The target was a response regulatory domain-containing protein from Tessaracoccus, possibly a single domain of the full protein.

Target sequence: MSPTVLVVEDDADVRSLIAFALGLDESWRVLTADSVAAALTVLESDGDVDIVLTDGQLGDGTSETVRAAAAPRPVVLLSAWADGPSANRVPETGYAVRIAKPFDPMTLSAALSSALAARSQHPDGE

Starting minibinder sequence: DRLVYFIIKVVLKKIKDMSLEQKVLFLRDAIRFIDKLEEEAGEEEREMFRRIRKILLLLYRYYRKYDERRQ

A model of the two together, with the target as the first chain:
Amino acid sequence: MSPTVLVVEDDADVRSLIAFALGLDESWRVLTADSVAAALTVLESDGDVDIVLTDGQLGDGTSETVRAAAAPRPVVLLSAWADGPSANRVPETGYAVRIAKPFDPMTLSAALSSALAARSQHPDGE
Amino acid sequence: DRLVYFIIKVVLKKIKDMSLEQKVLFLRDAIRFIDKLEEEAGEEEREMFRRIRKILLLLYRYYRKYDERRQ
């Protein structure tokens, strides 16, 4: 019934805050992963993940690996900032939506819903 | 559970348009206020205030991290 989001974030406080924020409107089933490896395990199961929300940099890798494993599911990127230049930059292609950090917890659900809606309207994203 | 979510939503709406510095100061003051309410609370109410404080602390630490980066 409710769509399932996988939240990938290595900071336990941020991960808890995101899960709390997505619970505010009861729209989501929330799964969490604290690493790239944990995210891949969840994605490889027969679980019903509909969308992924991931930090760009994780303790054991980057969102690029998570995005590749999640395809064709939409992936929403938590970006360090909108115009971060150097080593933290993750390529823009392949992400349905980018959310600048620090995020507003009240906006996460709408961003995920928008990413799900946009995916069905853009069948040739890559 | 619903009352905790309601109170946190009120806080989130209140700080929505504040600057990072203002959000941090507001949350610090909110935590202090919840601490005072918890001290005066009966046993049944104390758990609710502890849960609210935990979430306010998560928000406070999160926004403080970004406010400090302005150095």
């Amino acid at each position: 019934m409710s769509p399932t989001v996988l939240v990938v974030e290595d900071d336990a406080d941020v991960r808890s805050l995101i899960a709390f924020a997505l619970g505010l409107d009861e729209s989501w089933r929330v799964l969490t992963a604290d690493s790239v490896a944990a995210a891949l395990t969840v994605l490889e199961s027969d679980g019903d993940v509909d969308i992924v929300l991931t930090d760009g940099q994780l303790g054991d890798g980057t969102s690029e690996t998570v995005r590749a494993a999640a395809a064709p599911r939409p992936v929403v990127l938590l970006s360090a900032w909108a115009d971060g230049p150097s080593a933290n930059r993750v390529p823009e292609t392949g992400y349905a939506v980018r959310i600048a950090k620090p995020f507003d917890p009240m906006t996460l659900s709408a961003a995920l819903s928008s990413a799900l809606a946009a995916r069905s309207q853009h069948p040739d994203g890559e | 559970d619903r009352l905790v979510y309601f109170i946190i939503k009120v806080v989130l709406k209140k700080i929505k348009d504040m600057s990072l510095e203002q959000k941090v100061l507001f949350l610090r003051d909110a935590i202090r206020f919840i601490d005072k309410l918890e001290e005066e609370a009966g046993e049944e109410e104390r758990e609710m205030f502890r849960r609210i404080r935990k979430i306010l602390l998560l928000l406070y630490r999160y926004y403080r991290k970004y406010d400090e980066r302005r150095q």

All structures and effects on binding described here came from computation and were not tested by experiment.

The first variant combined R61→F and Y66→R in the binder's third helix. R61 had formed a salt bridge with the target's D13, while Y66 had rested against the target's K101 and P102. For this variant, predicted binding deteriorated sharply. The model could not place the binder reliably, so no new contacts could be read. Phenylalanine cannot pair with an acid, and arginine would have brought positive charge close to K101, so either replacement may have been costly. The starting design remained the running best.

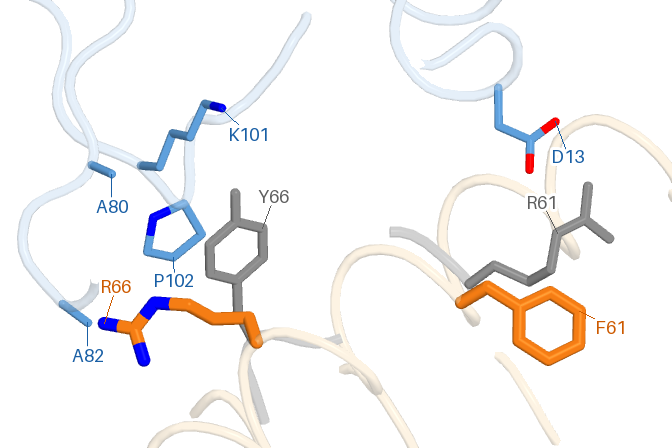
Y66→R and R61→F near the target's D13, K101 and P102, with old side chains in gray, new ones in orange and target residues in blue. In every panel, a dashed line is a polar contact in that particular model; the description keeps to bonds found in a majority of the models.

Next came K13→Q in the first helix and L20→F in the second. The binder's K13 had lain against the target's M106, and L20 against its P102. This variant was predicted to leave the binder much less able to bind the target. F20 kept the P102 contact and also reached the target's W81, but Q13 found no lasting partner, and the binder's K9 lost its hydrogen bond to the backbone of the target's L24. The larger ring may have shifted the binder enough to loosen the first helix.

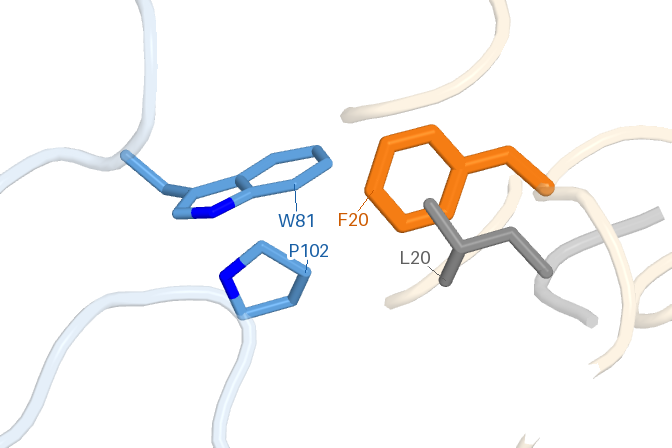
L20→F beside the target's W81 and P102.

L20→V was then paired with L58→N. The two leucines had touched the target's P102 and D13, respectively, the latter from the third helix. Under these replacements, computed affinity went down. N58 still met D13, but V20 only grazed P102, and the binder lost both K9's hydrogen bond and K13's contact with the target's M106. Valine was probably too short to cover the proline as leucine had.

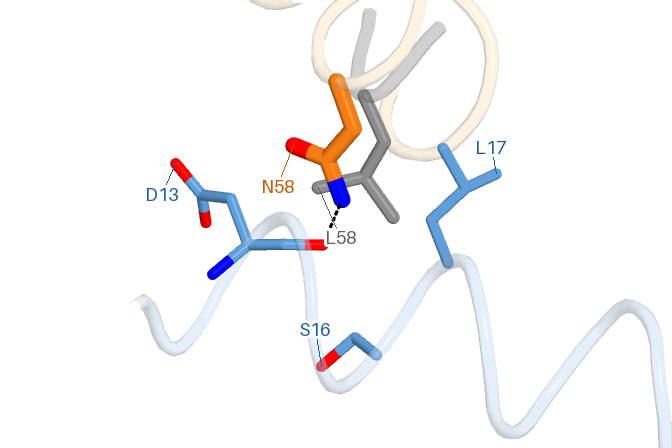
L58→N near the target's D13, S16 and L17.

Another variant made the replacements Y5→Q, I55→M, Y62→H and Y66→H. Y5, in the first helix, and I55, in the third, had both leaned on the target's F20. Y62 had touched the target's V14, L17, P102 and F103 and hydrogen-bonded to the F103 backbone, while Y66 had covered K101 and P102. Binding probably deteriorated a great deal, according to the model. The new residues kept most of these contacts, and Q5 added the target's L24. However, H62 no longer reached V14, the binder's K13 left M106, and its Y63 lost a hydrogen bond to the F103 backbone. Several small losses may have added up, with no single replacement clearly responsible.

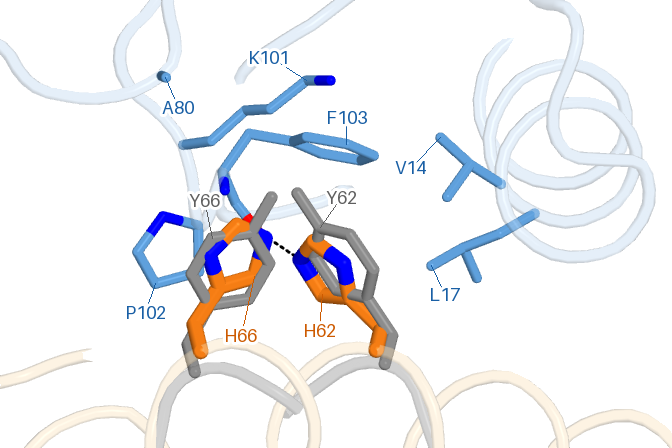
Y62→H and Y66→H near the target's V14, L17, K101, P102 and F103.

L58→I and Y62→A altered neighboring turns of the third helix, where L58 had met the target's D13 and Y62 had spanned V14, L17, P102 and F103. The variant was expected to leave the binder far less able to bind. No dependable bound arrangement emerged. Alanine's methyl group could hardly have filled the space of a tyrosine ring, which suggested a hollow in the interface, although isoleucine's branching may also have mattered.

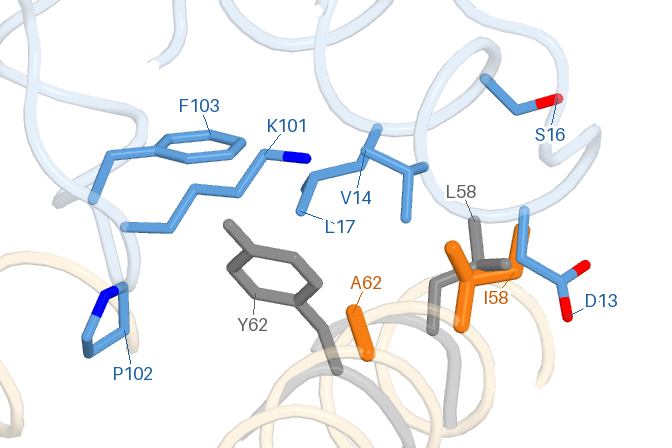
Y62→A and L58→I among the target's D13, V14, L17, P102 and F103.

L58→N returned, this time with Y63→H. L58 had touched the target's D13, and Y63, also in the third helix, had rested on P102 while hydrogen-bonding to the F103 backbone. Under this pair, predicted affinity fell steeply, and the binder's position became uncertain. Because the earlier variant with N58 had kept a defined interface, suspicion fell on H63, which may have been too short to reach the backbone as tyrosine's hydroxyl could.

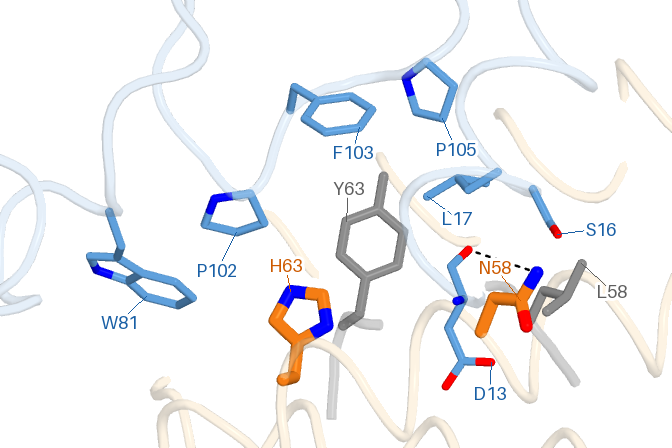
L58→N and Y63→H near the target's D13, L17, P102 and F103.

R61→H, Y62→W, K65→V and Y66→F reworked the end of the third helix. R61 had paired with the target's D13, Y62 had filled the space between V14, L17, P102 and F103, K65 had brushed D11, and Y66 had lain over K101 and P102. For this variant, modeled binding deteriorated severely, with no trustworthy placement on the target. Mostly uncharged histidine would be a poor salt-bridge partner, and tryptophan may have been too bulky, but the effects could not be separated.

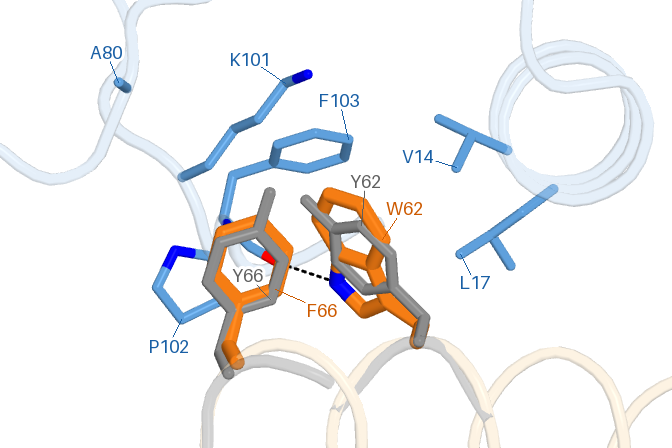
Y62→W and Y66→F near the target's V14, L17, K101, P102 and F103.

I55→T was then combined with Y63→H. I55 had sat against the target's F20, and Y63 against P102, with its hydrogen bond to F103. The resulting binder was predicted to be much less able to bind, and the model did not settle on a complex. This fitted the idea that position 63 needed tyrosine's reach, though a small, polar threonine would also have offered F20 less nonpolar surface.

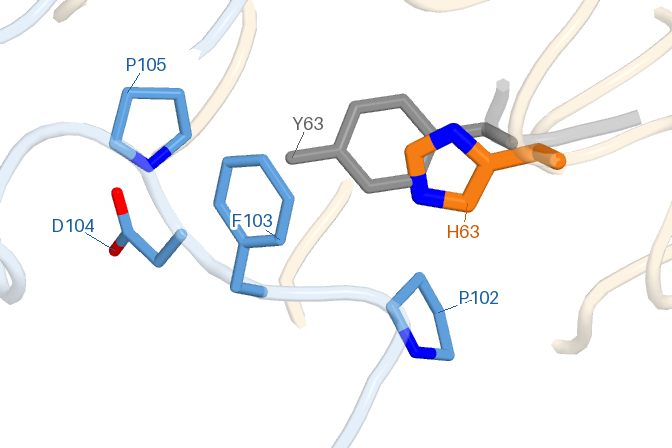
Y63→H beside the target's P102, F103, D104 and P105.

The next variant carried K16→A, L57→H, R61→K and Y62→H. K16, in the first helix, had only skimmed the target's D104, and L57, in the third, had made no consistent contact. R61 had held the salt bridge to D13, and Y62 had touched V14, L17, P102 and F103. Under these replacements, computed affinity went up. K61 preserved the salt bridge, and H62 gave up V14 but kept the other contacts, including the hydrogen bond to F103. A16 and H57 remained peripheral. The binder's L59 gained the target's P105, while its K13 slipped away from M106. The binder may have seated itself a little differently, but H62 had also appeared in a much poorer variant, and no replacement could be credited alone. All four were carried forward in the new running best.

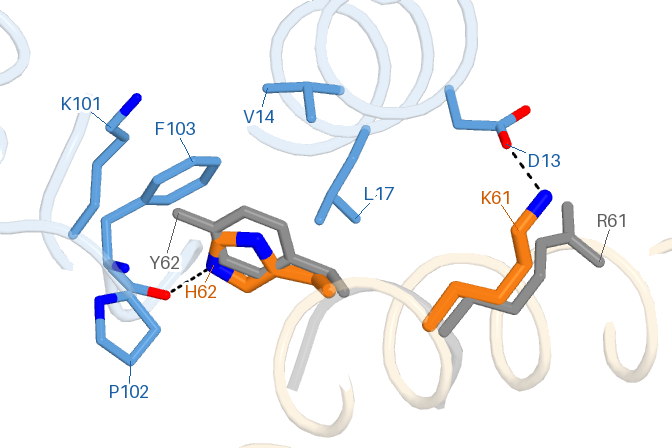
Y62→H and R61→K near the target's D13, V14, L17, P102 and F103.

K9→Q, K13→R, L58→F and Y63→H were applied to that design. K9 had lain against the target's L24 and hydrogen-bonded to its backbone, and K13 had been in faint contact with M106. L58 had touched D13, while Y63 had engaged P102 and F103. For this variant, predicted binding deteriorated greatly, and the bound position could not be established. Every variant with H63 had behaved this way, so the other replacements were hard to judge.

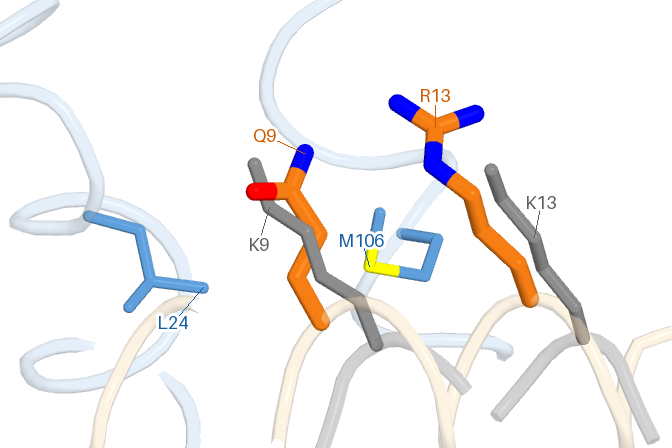
K9→Q and K13→R beside the target's L24 and M106.

L12→V in the first helix was tried with R69→S in the binder's tail. L12 had covered the target's P105 and M106, whereas R69 had had no regular partner. The variant was expected to leave the binder less able to bind. V12 retained only M106, S69 stayed clear of the target, and the binder's K9 lost its hold on L24. The shorter valine probably could not span both nonpolar residues, which may have unsettled the neighboring turn of the helix.

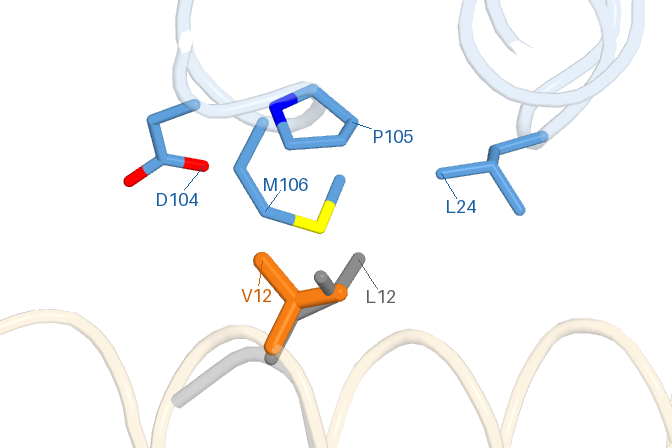
L12→V near the target's L24, P105 and M106.

L12→V was also tested alongside Y63→E. L12 had touched the target's P105 and M106, and Y63 had touched P102 and bonded to the F103 backbone. Under this combination, computed affinity dropped sharply, leaving no credible complex. Since V12 had previously allowed a defined interface, E63 was the likelier cause of the extra damage. Glutamate had no ring to lay against the proline and normally cannot donate a hydrogen bond.

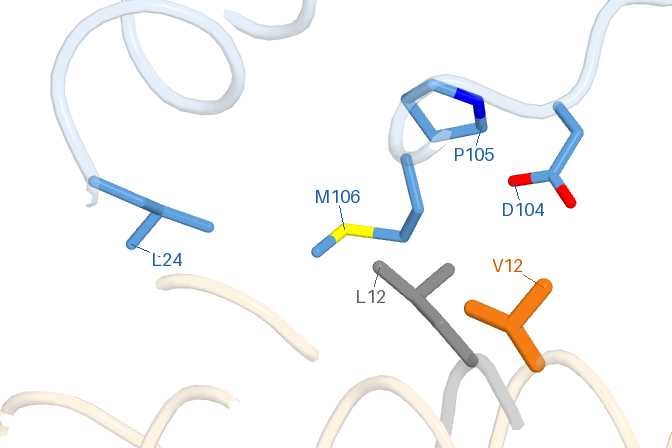
L12→V, from the variant that also carried Y63→E, near the target's P105 and M106.

Y5→K and H62→F followed. In the running best, Y5 touched the target's F20 and L24, and H62 touched L17, P102 and F103, with a hydrogen bond to the F103 backbone. For this variant, binding probably improved, as judged by the model. K5 kept both contacts and added a hydrogen bond to the backbone of the target's G23. F62 kept the same neighbors without the hydrogen bond, and the binder's L59 lost P105. Lysine's long stem and polar tip seemed suited to this edge of the site, and a nonpolar ring to the hydrophobic surroundings of position 62, though neither was tested alone. This variant became the running best.

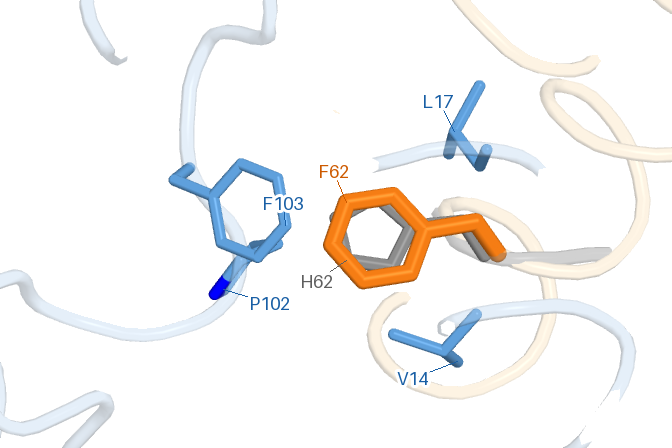
H62→F among the target's V14, L17, P102 and F103.

I8→L and I55→Y replaced isoleucines in the first and third helices that had both pressed against the target's F20. The variant was predicted to leave the binder less able to bind. Both new side chains still met F20, but the binder's K5 lost it, and K9 lost its hydrogen bond to the target's L24. Reshaping the cluster around F20, particularly with a bulky tyrosine, may have nudged the first helix out of place.

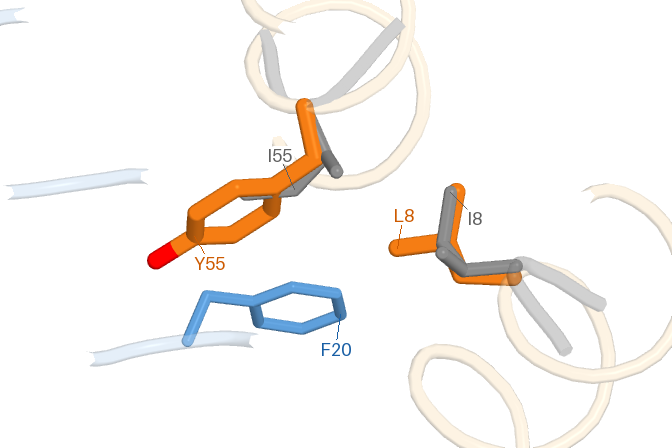
I8→L and I55→Y around the target's F20.

K9→H was paired with L58→G. K9 had touched the target's L24 and M106 and hydrogen-bonded to the L24 backbone, while L58 had met D13. Under these replacements, modeled affinity went down a long way. H9 kept only M106, and G58 made no sustained contact. Histidine probably lacked lysine's reach, while glycine removed a side chain altogether and tends to destabilize helices.

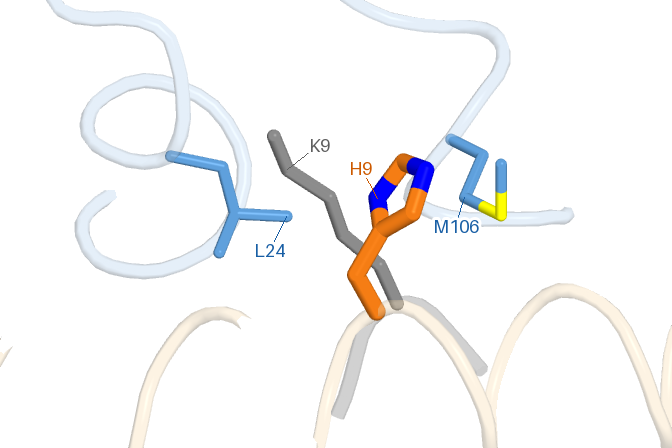
K9→H beside the target's L24 and M106.

A further variant introduced A41→S, F62→Q, Y66→E and R70→Q. The binder's loop residues A41 and R70 had made no stable contacts. F62 had touched the target's L17, P102 and F103, and Y66 had touched K101 and P102. For this variant, predicted binding deteriorated. S41 and Q70 stayed off the interface. Q62 hydrogen-bonded to the F103 backbone but no longer packed against that residue, and E66 kept only P102, forming no salt bridge with K101. The binder's L58 and L59 gained L17 and P105, respectively, but this apparently did not make up for losing two aromatic rings.

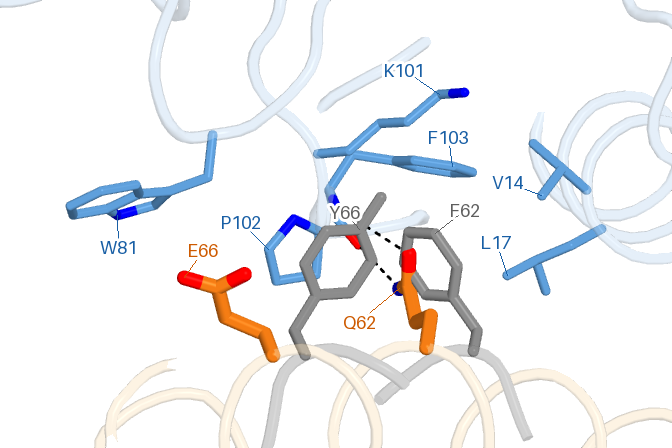
F62→Q and Y66→E near the target's L17, K101, P102 and F103.

K54→Y and L59→I both fell in the third helix, where K54 had had no persistent partner and L59 had rested on the target's L17. The variant was expected to leave the binder better able to bind. Y54 only brushed the target's S16 and I59 only brushed L17, while the binder's L58 gained a contact with L17. A subtle repacking of the helix was possible, but these contacts did not clearly explain the gain. Both replacements were kept.

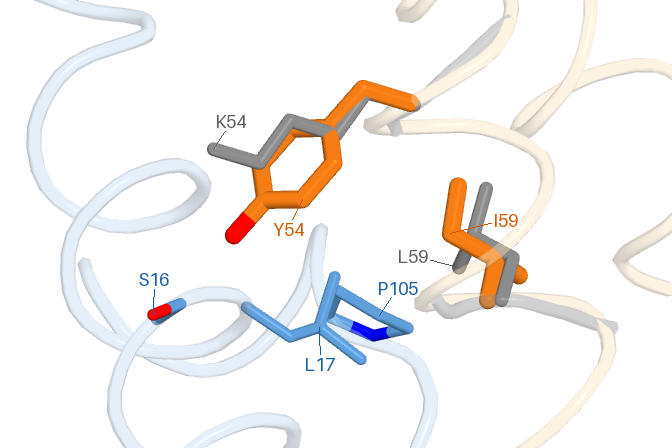
L59→I and K54→Y near the target's S16, L17 and P105.

That variant was the best overall, with a confidently modeled interface and far better predicted binding than the starting design. It carried Y5→K, K16→A, K54→Y, L57→H, L59→I, R61→K and Y62→F, the last by way of histidine.

Final sequence: DRLVKFIIKVVLKKIADMSLEQKVLFLRDAIRFIDKLEEEAGEEEREMFRRIRYILHLIYKFYRKYDERRQ

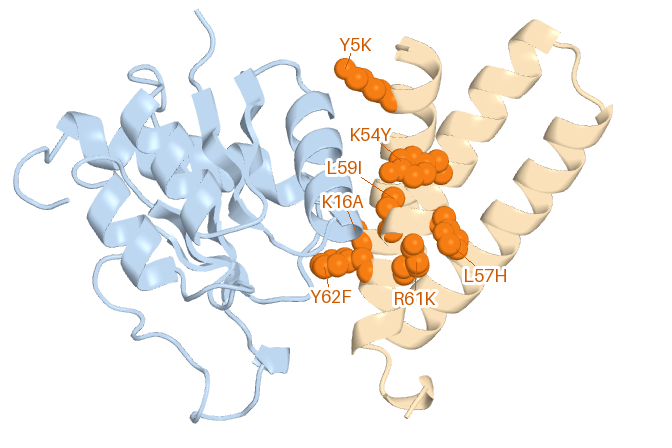
The whole final complex, with the target in pale blue, the binder in pale orange and side chains that differ from the start as orange spheres.

The predictions favored a binder that covered the target's nonpolar surface closely and added polar contacts at its edges. In the first helix, this meant long lysines at 5 and 9, reaching the target's G23, L24 and M106, and leucine at 12 across P105 and M106. Isoleucines at 8 and 55 suited the target's F20, and leucine at binder position 20 suited P102. In the third helix, the favored residues were leucine at 58 against D13, S16 and L17, a positive charge at 61 for D13, and a medium-sized ring at 62 against L17, P102 and F103. Tyrosines at 63 and 66 covered the target's K101 to F103 loop, with Y63 bonding to its backbone.

The predictions argued against replacing Y63 or Y66, removing the charge at 61, shortening the leucines at 12, 20 and 58, crowding the target's F20, or putting a very small or very large side chain at 62. Because every variant carried several replacements, these preferences described combinations more securely than any single residue.